# Mutations at the interface between a nanobody and a Dietzia antitoxin-like protein

The target was the antitoxin Xre/MbcA/ParS-like toxin-binding domain-containing protein from Dietzia.

Target sequence: MQVPVMCSVEAAEALARRGVLSESTAADALRTFARDGRLIALRGDRRWVYPRFQLDHFDPRDPGNIICAINRVLDAGRHPDAATAWWTLPSVALPGQRPPVDLLGEDHDALRQLASEYASGADR

Starting nanobody, numbered sequentially along the chain: QLQLVESGGGLVQAGGSLRLSCTASGSTLIMGWFRQGPGKEREFVAYITVSEGFTYYADSVKGRFTISRDNAKNTLYLQMNSLKSEDTAVYYCAATYISGGTFYLVWGKGTRVTVSS

Structure prediction before any mutation:
């Protein structure tokens, strides 16, 4: 499995192109979203990077946005690596052991249920 | 591309113990173990995050298996205690890493564990 990642500038541009944030404030907003668990930020080689799959679906203006909701349940602000593992590793609960990321745009109710089940089993 | 080399599989009696190892050829973000039993789909066993040491276990192995990592050697361990026949499987090391603007998930070739009665 391969997942594109974006640096802060690329992520801000992607969100601005979607009209969900203004480009002039998006970089500062990204750090805020990462700290409060709405977005996953990973430490790359020399900079923070954002897995691309979340940026195509992220909308901080929507209180029920699937990326915000799942990442908060995963506690992505404190454990971004573990949240990434959940999204990208094969799931026994899914047909063909698809990773949860494959359900974006397909079955958001299933994503919410899977994340809730994971969170109730995790030792924090 | 990152390479994973597994070792430590073998034949063990029920109630016994076994330690699996997996060495990565470079830096990783997450490492973990999956297993595939006879006639079954591959299933999650445990993972550990490299930067924080956060661990997560499948319910079926909690309390019996311990995942750990030696960061200096890029080596992942799975200590398996109180082994049961249902633990019989090929155990796969998995790792994630970032290179060239891409997040990769890679798999080892697997090491066979057989638990006899």
């Amino acid at each position: 499995m391969q997942v594109p990642v974006m640096c802060s500038v690329e992520a801000a541009e992607a969100l601005a192109r979607r009209g969900v944030l203004s480009e002039s404030t998006a970089a500062d907003a990204l750090r805020t979203f990462a700290r409060d668990g709405r977005l996953i930020a990973l430490r790359g080689d020399r900079r923070w990077v954002y897995p691309r799959f979340q940026l195509d679906h992220f909308d901080p203006r929507d209180p029920g946005n699937i990326i915000c909701a799942i990442n908060r349940v995963l506690d992505a602000g404190r454990h971004p690596d573990a949240a990434t593992a959940w999204w990208t590793l094969p799931s026994v609960a899914l047909p063909g052991q698809r990773p949860p990321v494959d359900l974006l745009g397909e079955d958001h109710d299933a994503l919410r249920q899977l994340a809730s089940e994971y969170a109730s089993g995790a030792d924090r | 591309q990152l390479q994973l080399v597994e070792s430590g599989g073998g034949l063990v009696q029920a109630g016994g113990s076994l330690r699996l190892s997996c060495t990565a050829s470079g830096s990783t973000l997450i490492m973990g173990w999956f297993r595939q039993g006879p006639g079954k789909e591959r299933e999650f066993v445990a993972y550990i995050t490299v930067s924080e040491g956060f661990t997560y276990y499948a319910d079926s192995v909690k309390g019996r298996f311990t995942i750990s990592r030696d960061n200096a050697k890029n080596t992942l361990y799975l200590q398996m205690n109180s082994l049961k026949s249902e633990d019989t499987a090929v155990y796969y090391c998995a790792a994630t890493y970032i290179s060239g603007g891409t997040f990769y998930l890679v798999w080892g070739k697997g090491t066979r564990v057989t638990v006899s009665s």

All structures and effects described here were computed, not measured, and real binding may differ.

## Trial 1: T102F

T102F left predicted affinity about the same. The binder's Thr102 had rested against target Gln2, and the larger phenylalanine also reached Val3 and Pro4. Covering more of the target's N-terminal strand brought no evident benefit, so the starting design remained the parent sequence.

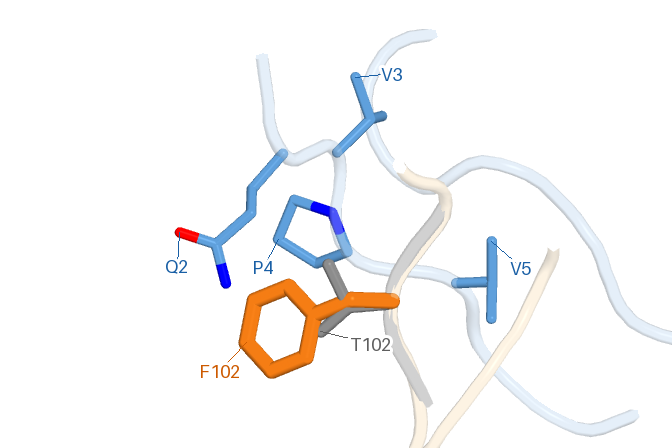
T102F beside target Gln2, Val3, Pro4 and Val5, with the old side chain gray, the new one orange and target residues blue. Only one of the repeated predictions is pictured each time, with dashes for its possible hydrogen bonds; the description keeps to bonds found in a majority of the models.

## Trial 2: L29N, I30V, T102I and F103L

Together, L29N, I30V, T102I and F103L were predicted to strengthen binding greatly. Leu29 had only grazed target Arg43 and Asp81, whereas Asn29 formed a hydrogen bond to Asp81. Val30 stayed against Asp81 but gave up Ala85, and Ile102 touched Gln2 as threonine had. Leu103 kept both the backbone hydrogen bond and the packing with target Val3, while losing phenylalanine's contacts with Leu42, Thr84 and Thr88.

An amide plausibly suited the charged surroundings of position 29 better than a hydrocarbon, but no mutation could be credited individually. All four entered the parent sequence.

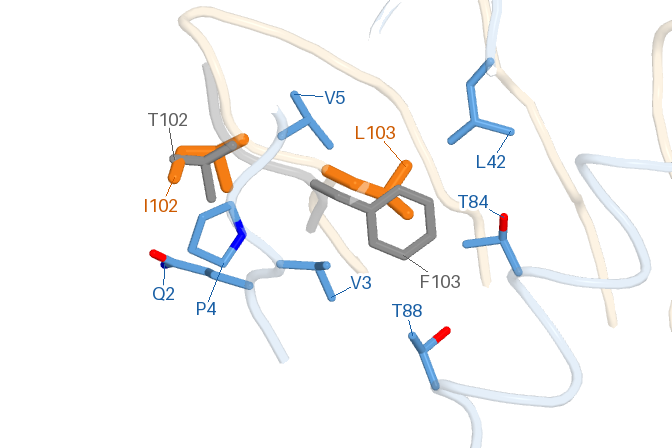
F103L and T102I with target Gln2 to Val5, Leu42, Thr84 and Thr88.

## Trial 3: T49G, Y56L, G101M and L103P

Predicted affinity fell sharply with T49G, Y56L, G101M and L103P, and none was kept. In the parent sequence, Thr49 lay against target Asp81 and Ala82, Tyr56 met Tyr118 and Ala122, and the backbones of Gly101 and Leu103 paired with Val5 and Val3. The variant could not be placed reliably on the target. Proline lacks an amide hydrogen and may have disrupted the strand pairing, although the other mutations could also have contributed.

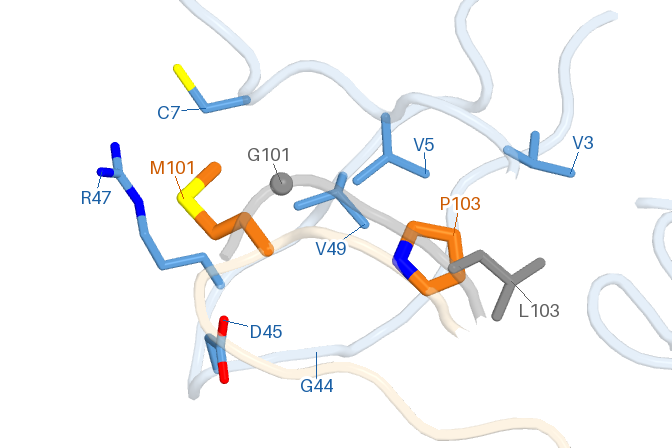
L103P and G101M laid onto the parent's pose, near target residues including Val3, Val5 and Val49.

## Trial 4: T49F

T49F alone was predicted to weaken binding severely. Threonine had fitted against target Asp81 and Ala82, but phenylalanine found no stable partner. Elsewhere, the binder lost its hydrogen bonds from Arg42 to target Gln97 and from Tyr47 to Tyr118, along with the contact between Tyr56 and Ala122. The ring was probably too bulky for this site and disturbed the surrounding interface. Thr49 was retained.

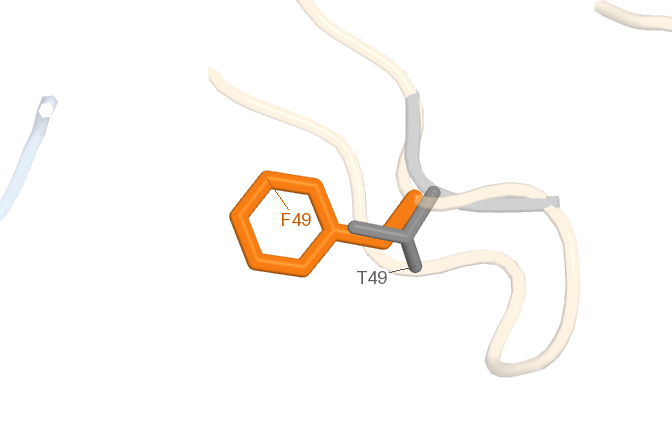
T49F, with the old binder laid onto the new pose and no target residue near enough to be drawn.

## Trial 5: G101F

With G101F, predicted affinity hardly moved. Phe101 preserved glycine's backbone hydrogen bond with target Val5 and added packing against Val5, Met6, Cys7 and Val49, while the binder's Glu41 came to touch target Gln97. There was evidently room for a ring, though the contacts did not explain why it brought no gain. The parent sequence was unchanged.

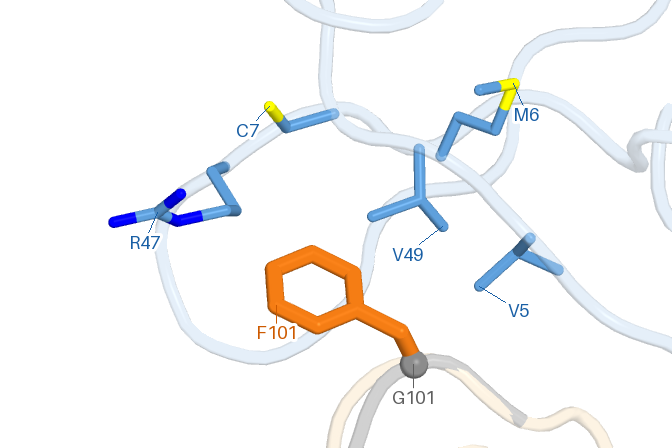
G101F among target Val5, Met6, Cys7, Arg47 and Val49.

## Trial 6: E52M, F54Q, I102V and L105W

The combination of E52M, F54Q, I102V and L105W was expected to hurt considerably and was set aside. Met52 removed a negative charge near target Asp81 but made no lasting contact, and Gln54 lost phenylalanine's packing against His79 and Ala82. Val102 still touched Gln2. Trp105 held on to target Met1 but exchanged Leu89 for Asp81 and Ala85.

The binder shifted, losing the hydrogen bonds from its Asn29 to Asp81 and its Arg42 to Gln97, as well as Tyr56's contact with Ala122. The missing ring at 54 or the added bulk at 105 may have been responsible.

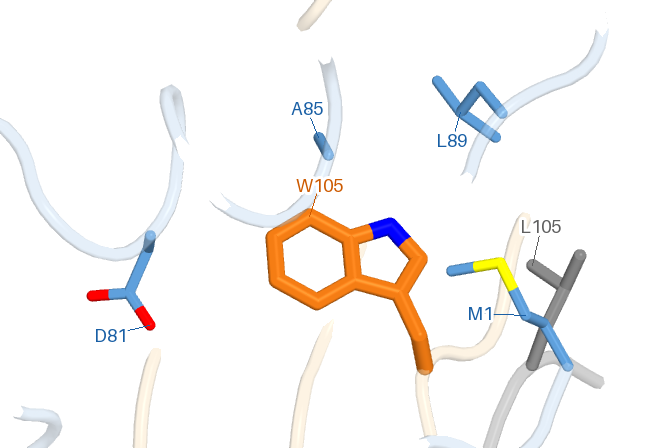
L105W with target Met1, Asp81, Ala85 and Leu89.

## Trial 7: T49Q, Y56G, I98T and G100S

Predicted affinity was far lower after T49Q, Y56G, I98T and G100S. Besides the helix contacts of Thr49 and Tyr56, the parent sequence had Ile98 against target Leu42 and Gly44, and a hydrogen bond from the Gly100 backbone to Asp45. No dependable arrangement emerged for the variant, so the loss could not be traced to particular contacts. The mutations were dropped.

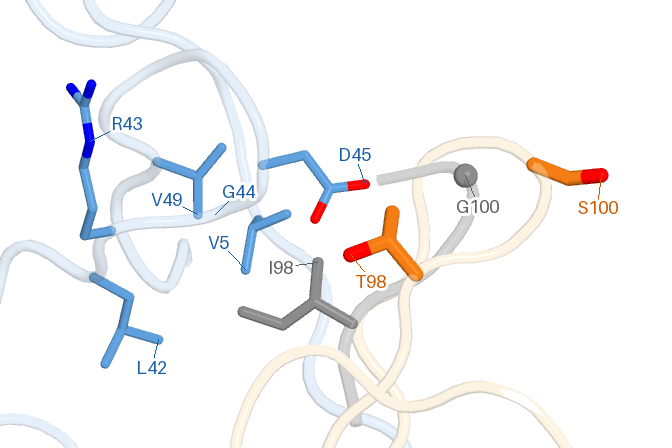
I98T and G100S near target Val5, Leu42 to Asp45, and Val49.

## Trial 8: G101H

G101H was expected neither to help nor to hurt appreciably. His101 maintained the backbone pairing with target Val5 and added a hydrogen bond to Glu10. Such a bond may gain little when water can satisfy both partners equally well. Glycine stayed in the parent sequence.

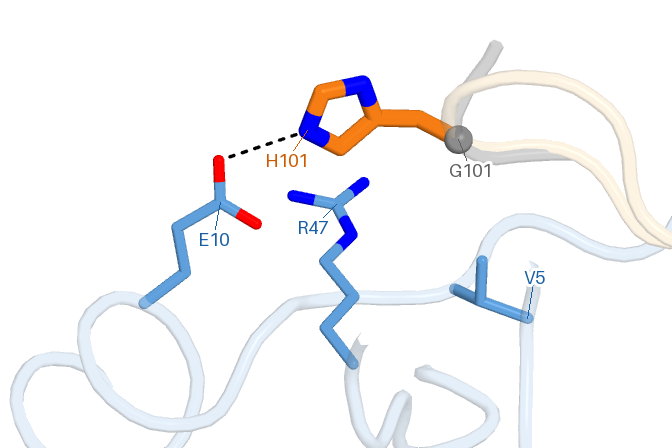
G101H with target Val5, Glu10 and Arg47.

## Trial 9: L103Y

Predicted affinity rose with L103Y. Leucine had contacted only target Val3. Tyrosine kept that packing and the backbone hydrogen bond, and extended to Leu42 and Thr84, both of which the original phenylalanine had touched. An aromatic ring apparently bridged the target's strands and neighbouring helix better than the shorter leucine. Tyr103 was carried forward.

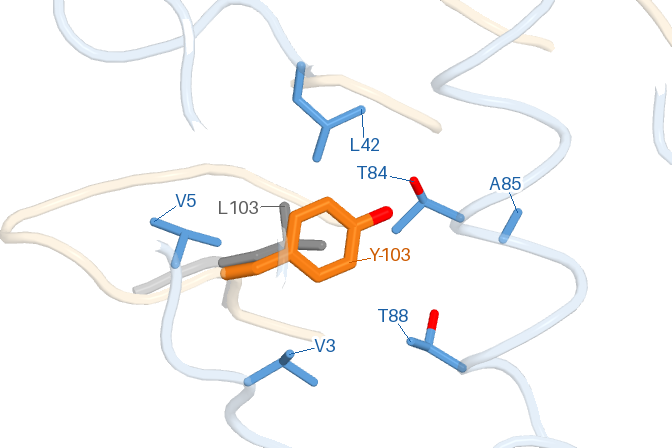
L103Y among target Val3, Val5, Leu42, Thr84, Ala85 and Thr88.

## Trial 10: I98L

I98L made little difference to predicted affinity and was not adopted. Both isomers lay against target Leu42 and Val49, with leucine trading Gly44 for Val5. Hydrogen bonds from binder Asn29 to the Arg43 backbone and from Gly100 to Asp45 disappeared, suggesting that they mattered little or that the new hydrophobic contact compensated.

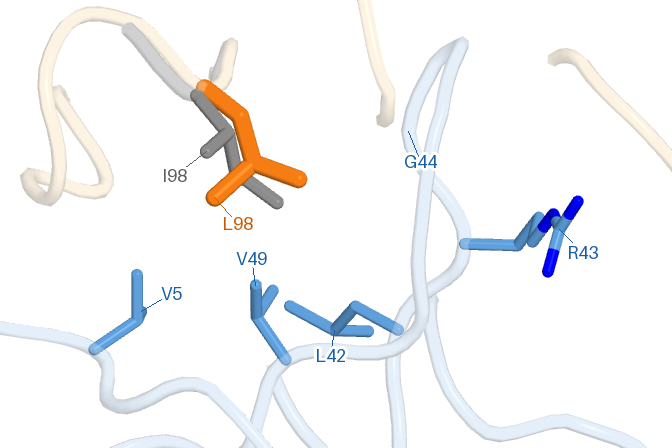
I98L beside target Val5, Leu42, Arg43, Gly44 and Val49.

## Trial 11: T49S

After T49S, predicted affinity was essentially level. Without threonine's methyl group, Ser49 only brushed target Asp81 and Ala82. The binder's Glu52, however, gained packing against His79 and Asp81 and a hydrogen bond to the Asp81 backbone, perhaps offsetting the looser fit. The parent sequence kept threonine.

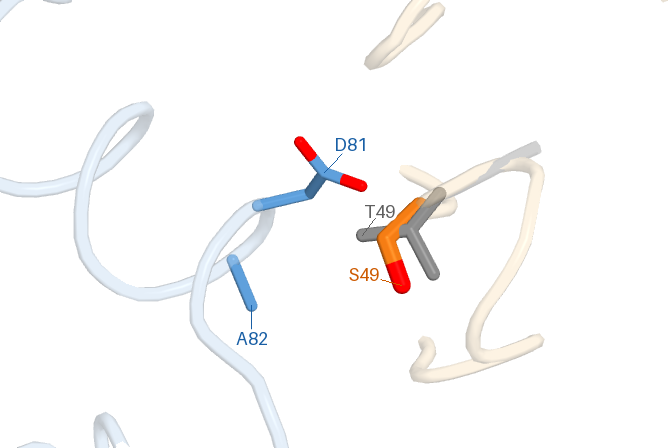
T49S next to target Asp81 and Ala82.

## Trial 12: G101E

G101E was predicted to leave binding much as it was. The backbone bond with target Val5 persisted, although the new carboxylate sat near the similarly charged Glu10. Binder Leu105 gained packing against Met1, while Asn29 and Gly100 lost their bonds to Arg43 and Asp45. Position 101 thus seemed to act mainly through its backbone. The mutation was not kept.

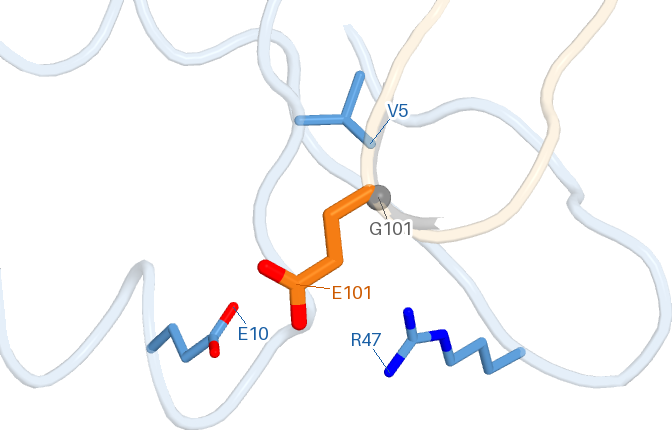
G101E with target Val5, Glu10 and Arg47.

## Trial 13: N29P, T49D, S99L and Y104F

N29P, T49D, S99L and Y104F were jointly predicted to weaken binding substantially. Pro29 touched target Asp81 but lacked asparagine's hydrogen bonds to it and to Arg43. Asp49 replaced threonine's packing with glancing contacts at His79 and Ala82. Leu99 lost serine's marginal contact with Asp45, and Phe104 met Gln2 as tyrosine had.

Among other changes, binder Gly100 no longer bonded to Asp45. Removing a hydrogen-bond donor and adding an acid near Asp81 were plausible causes, but neither was isolated. The parent sequence stood.

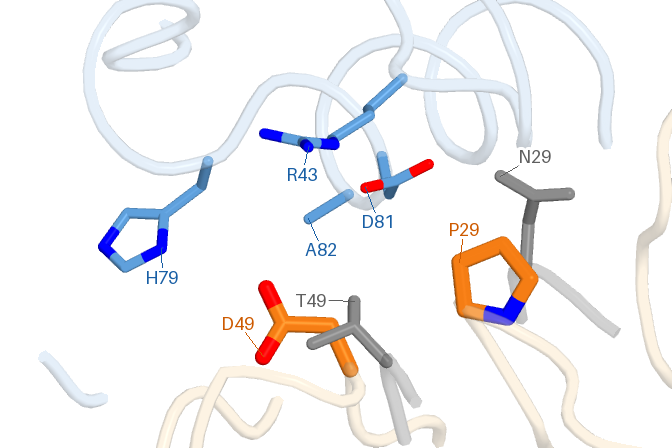
T49D and N29P with target Arg43, His79, Asp81 and Ala82.

## Trial 14: Y47A, Y56L, G100D and Y103L

With Y47A, Y56L, G100D and Y103L, predicted affinity fell steeply. Ala47 lost tyrosine's packing against target Ala82 and Ala85 and its hydrogen bond to Tyr118. Leu56 still met Tyr118 but no longer Gly121 or Ala122, Asp100 lost the bond to Asp45, and Leu103 withdrew from Leu42 and Thr84. Y103L reversed an earlier gain, and removing two more rings probably compounded the cost. None was retained.

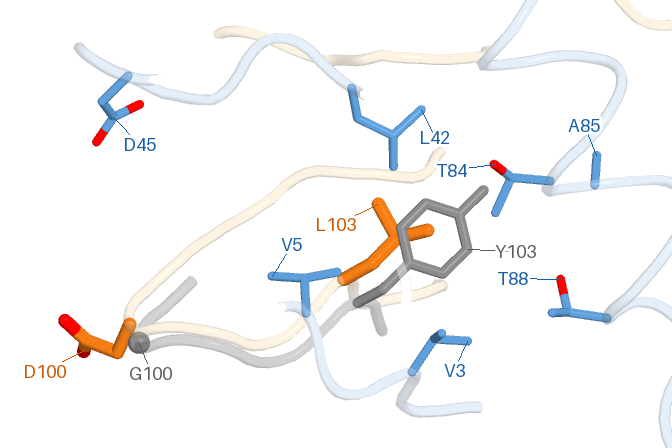
Y103L and G100D near target residues including Val3, Leu42, Asp45 and Thr84.

## Trial 15: Y47F

Y47F was predicted to strengthen binding. The ring remained against target Ala82 and Ala85, and the hydrogen bond to Tyr118 gave way to packing against that residue. This largely nonpolar site may not have repaid the cost of stripping water from a hydroxyl group. Phe47 joined the parent sequence.

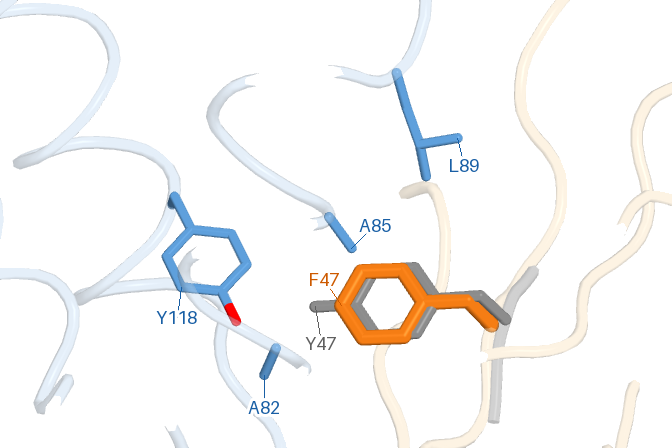
Y47F among target Ala82, Ala85, Leu89 and Tyr118.

## The design with L29N, I30V, Y47F, T102I and F103Y

The variant from trial 15 was the best overall, with a confidently modelled interface and much higher predicted affinity than the starting nanobody.

Final sequence: QLQLVESGGGLVQAGGSLRLSCTASGSTNVMGWFRQGPGKEREFVAFITVSEGFTYYADSVKGRFTISRDNAKNTLYLQMNSLKSEDTAVYYCAATYISGGIYYLVWGKGTRVTVSS

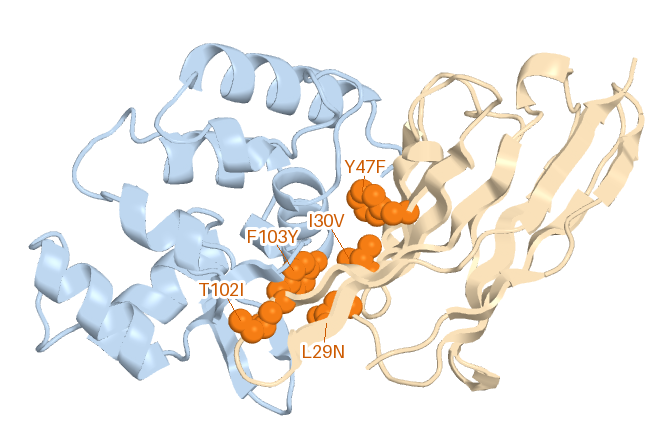
The whole final complex, with the target pale blue, the binder pale orange and side chains that differ from the start as orange spheres.

## What the target wanted from a binder

The predictions favored a binder that paired its backbone at 101, 103 and 105 with target Val5, Val3 and Met1. Within this stretch, position 103 did better with an aromatic ring reaching Leu42 and Thr84, whereas 101 and 102 accepted larger side chains without benefit. Either isoleucine or leucine served at 98.

Against the target's helices, the predictions favored phenylalanine at 47 and a small residue, threonine or serine, at 49. A hydrogen-bond donor at 29 facing target Asp81, aromatic rings at 54 and 56, and leucine at 105 were supported only by combined mutations. The clearest thing to avoid was a bulky ring at 49. Proline in the paired strand, an acid at 49 and the removal of interface rings were also suspect, since each accompanied a large fall in predicted affinity.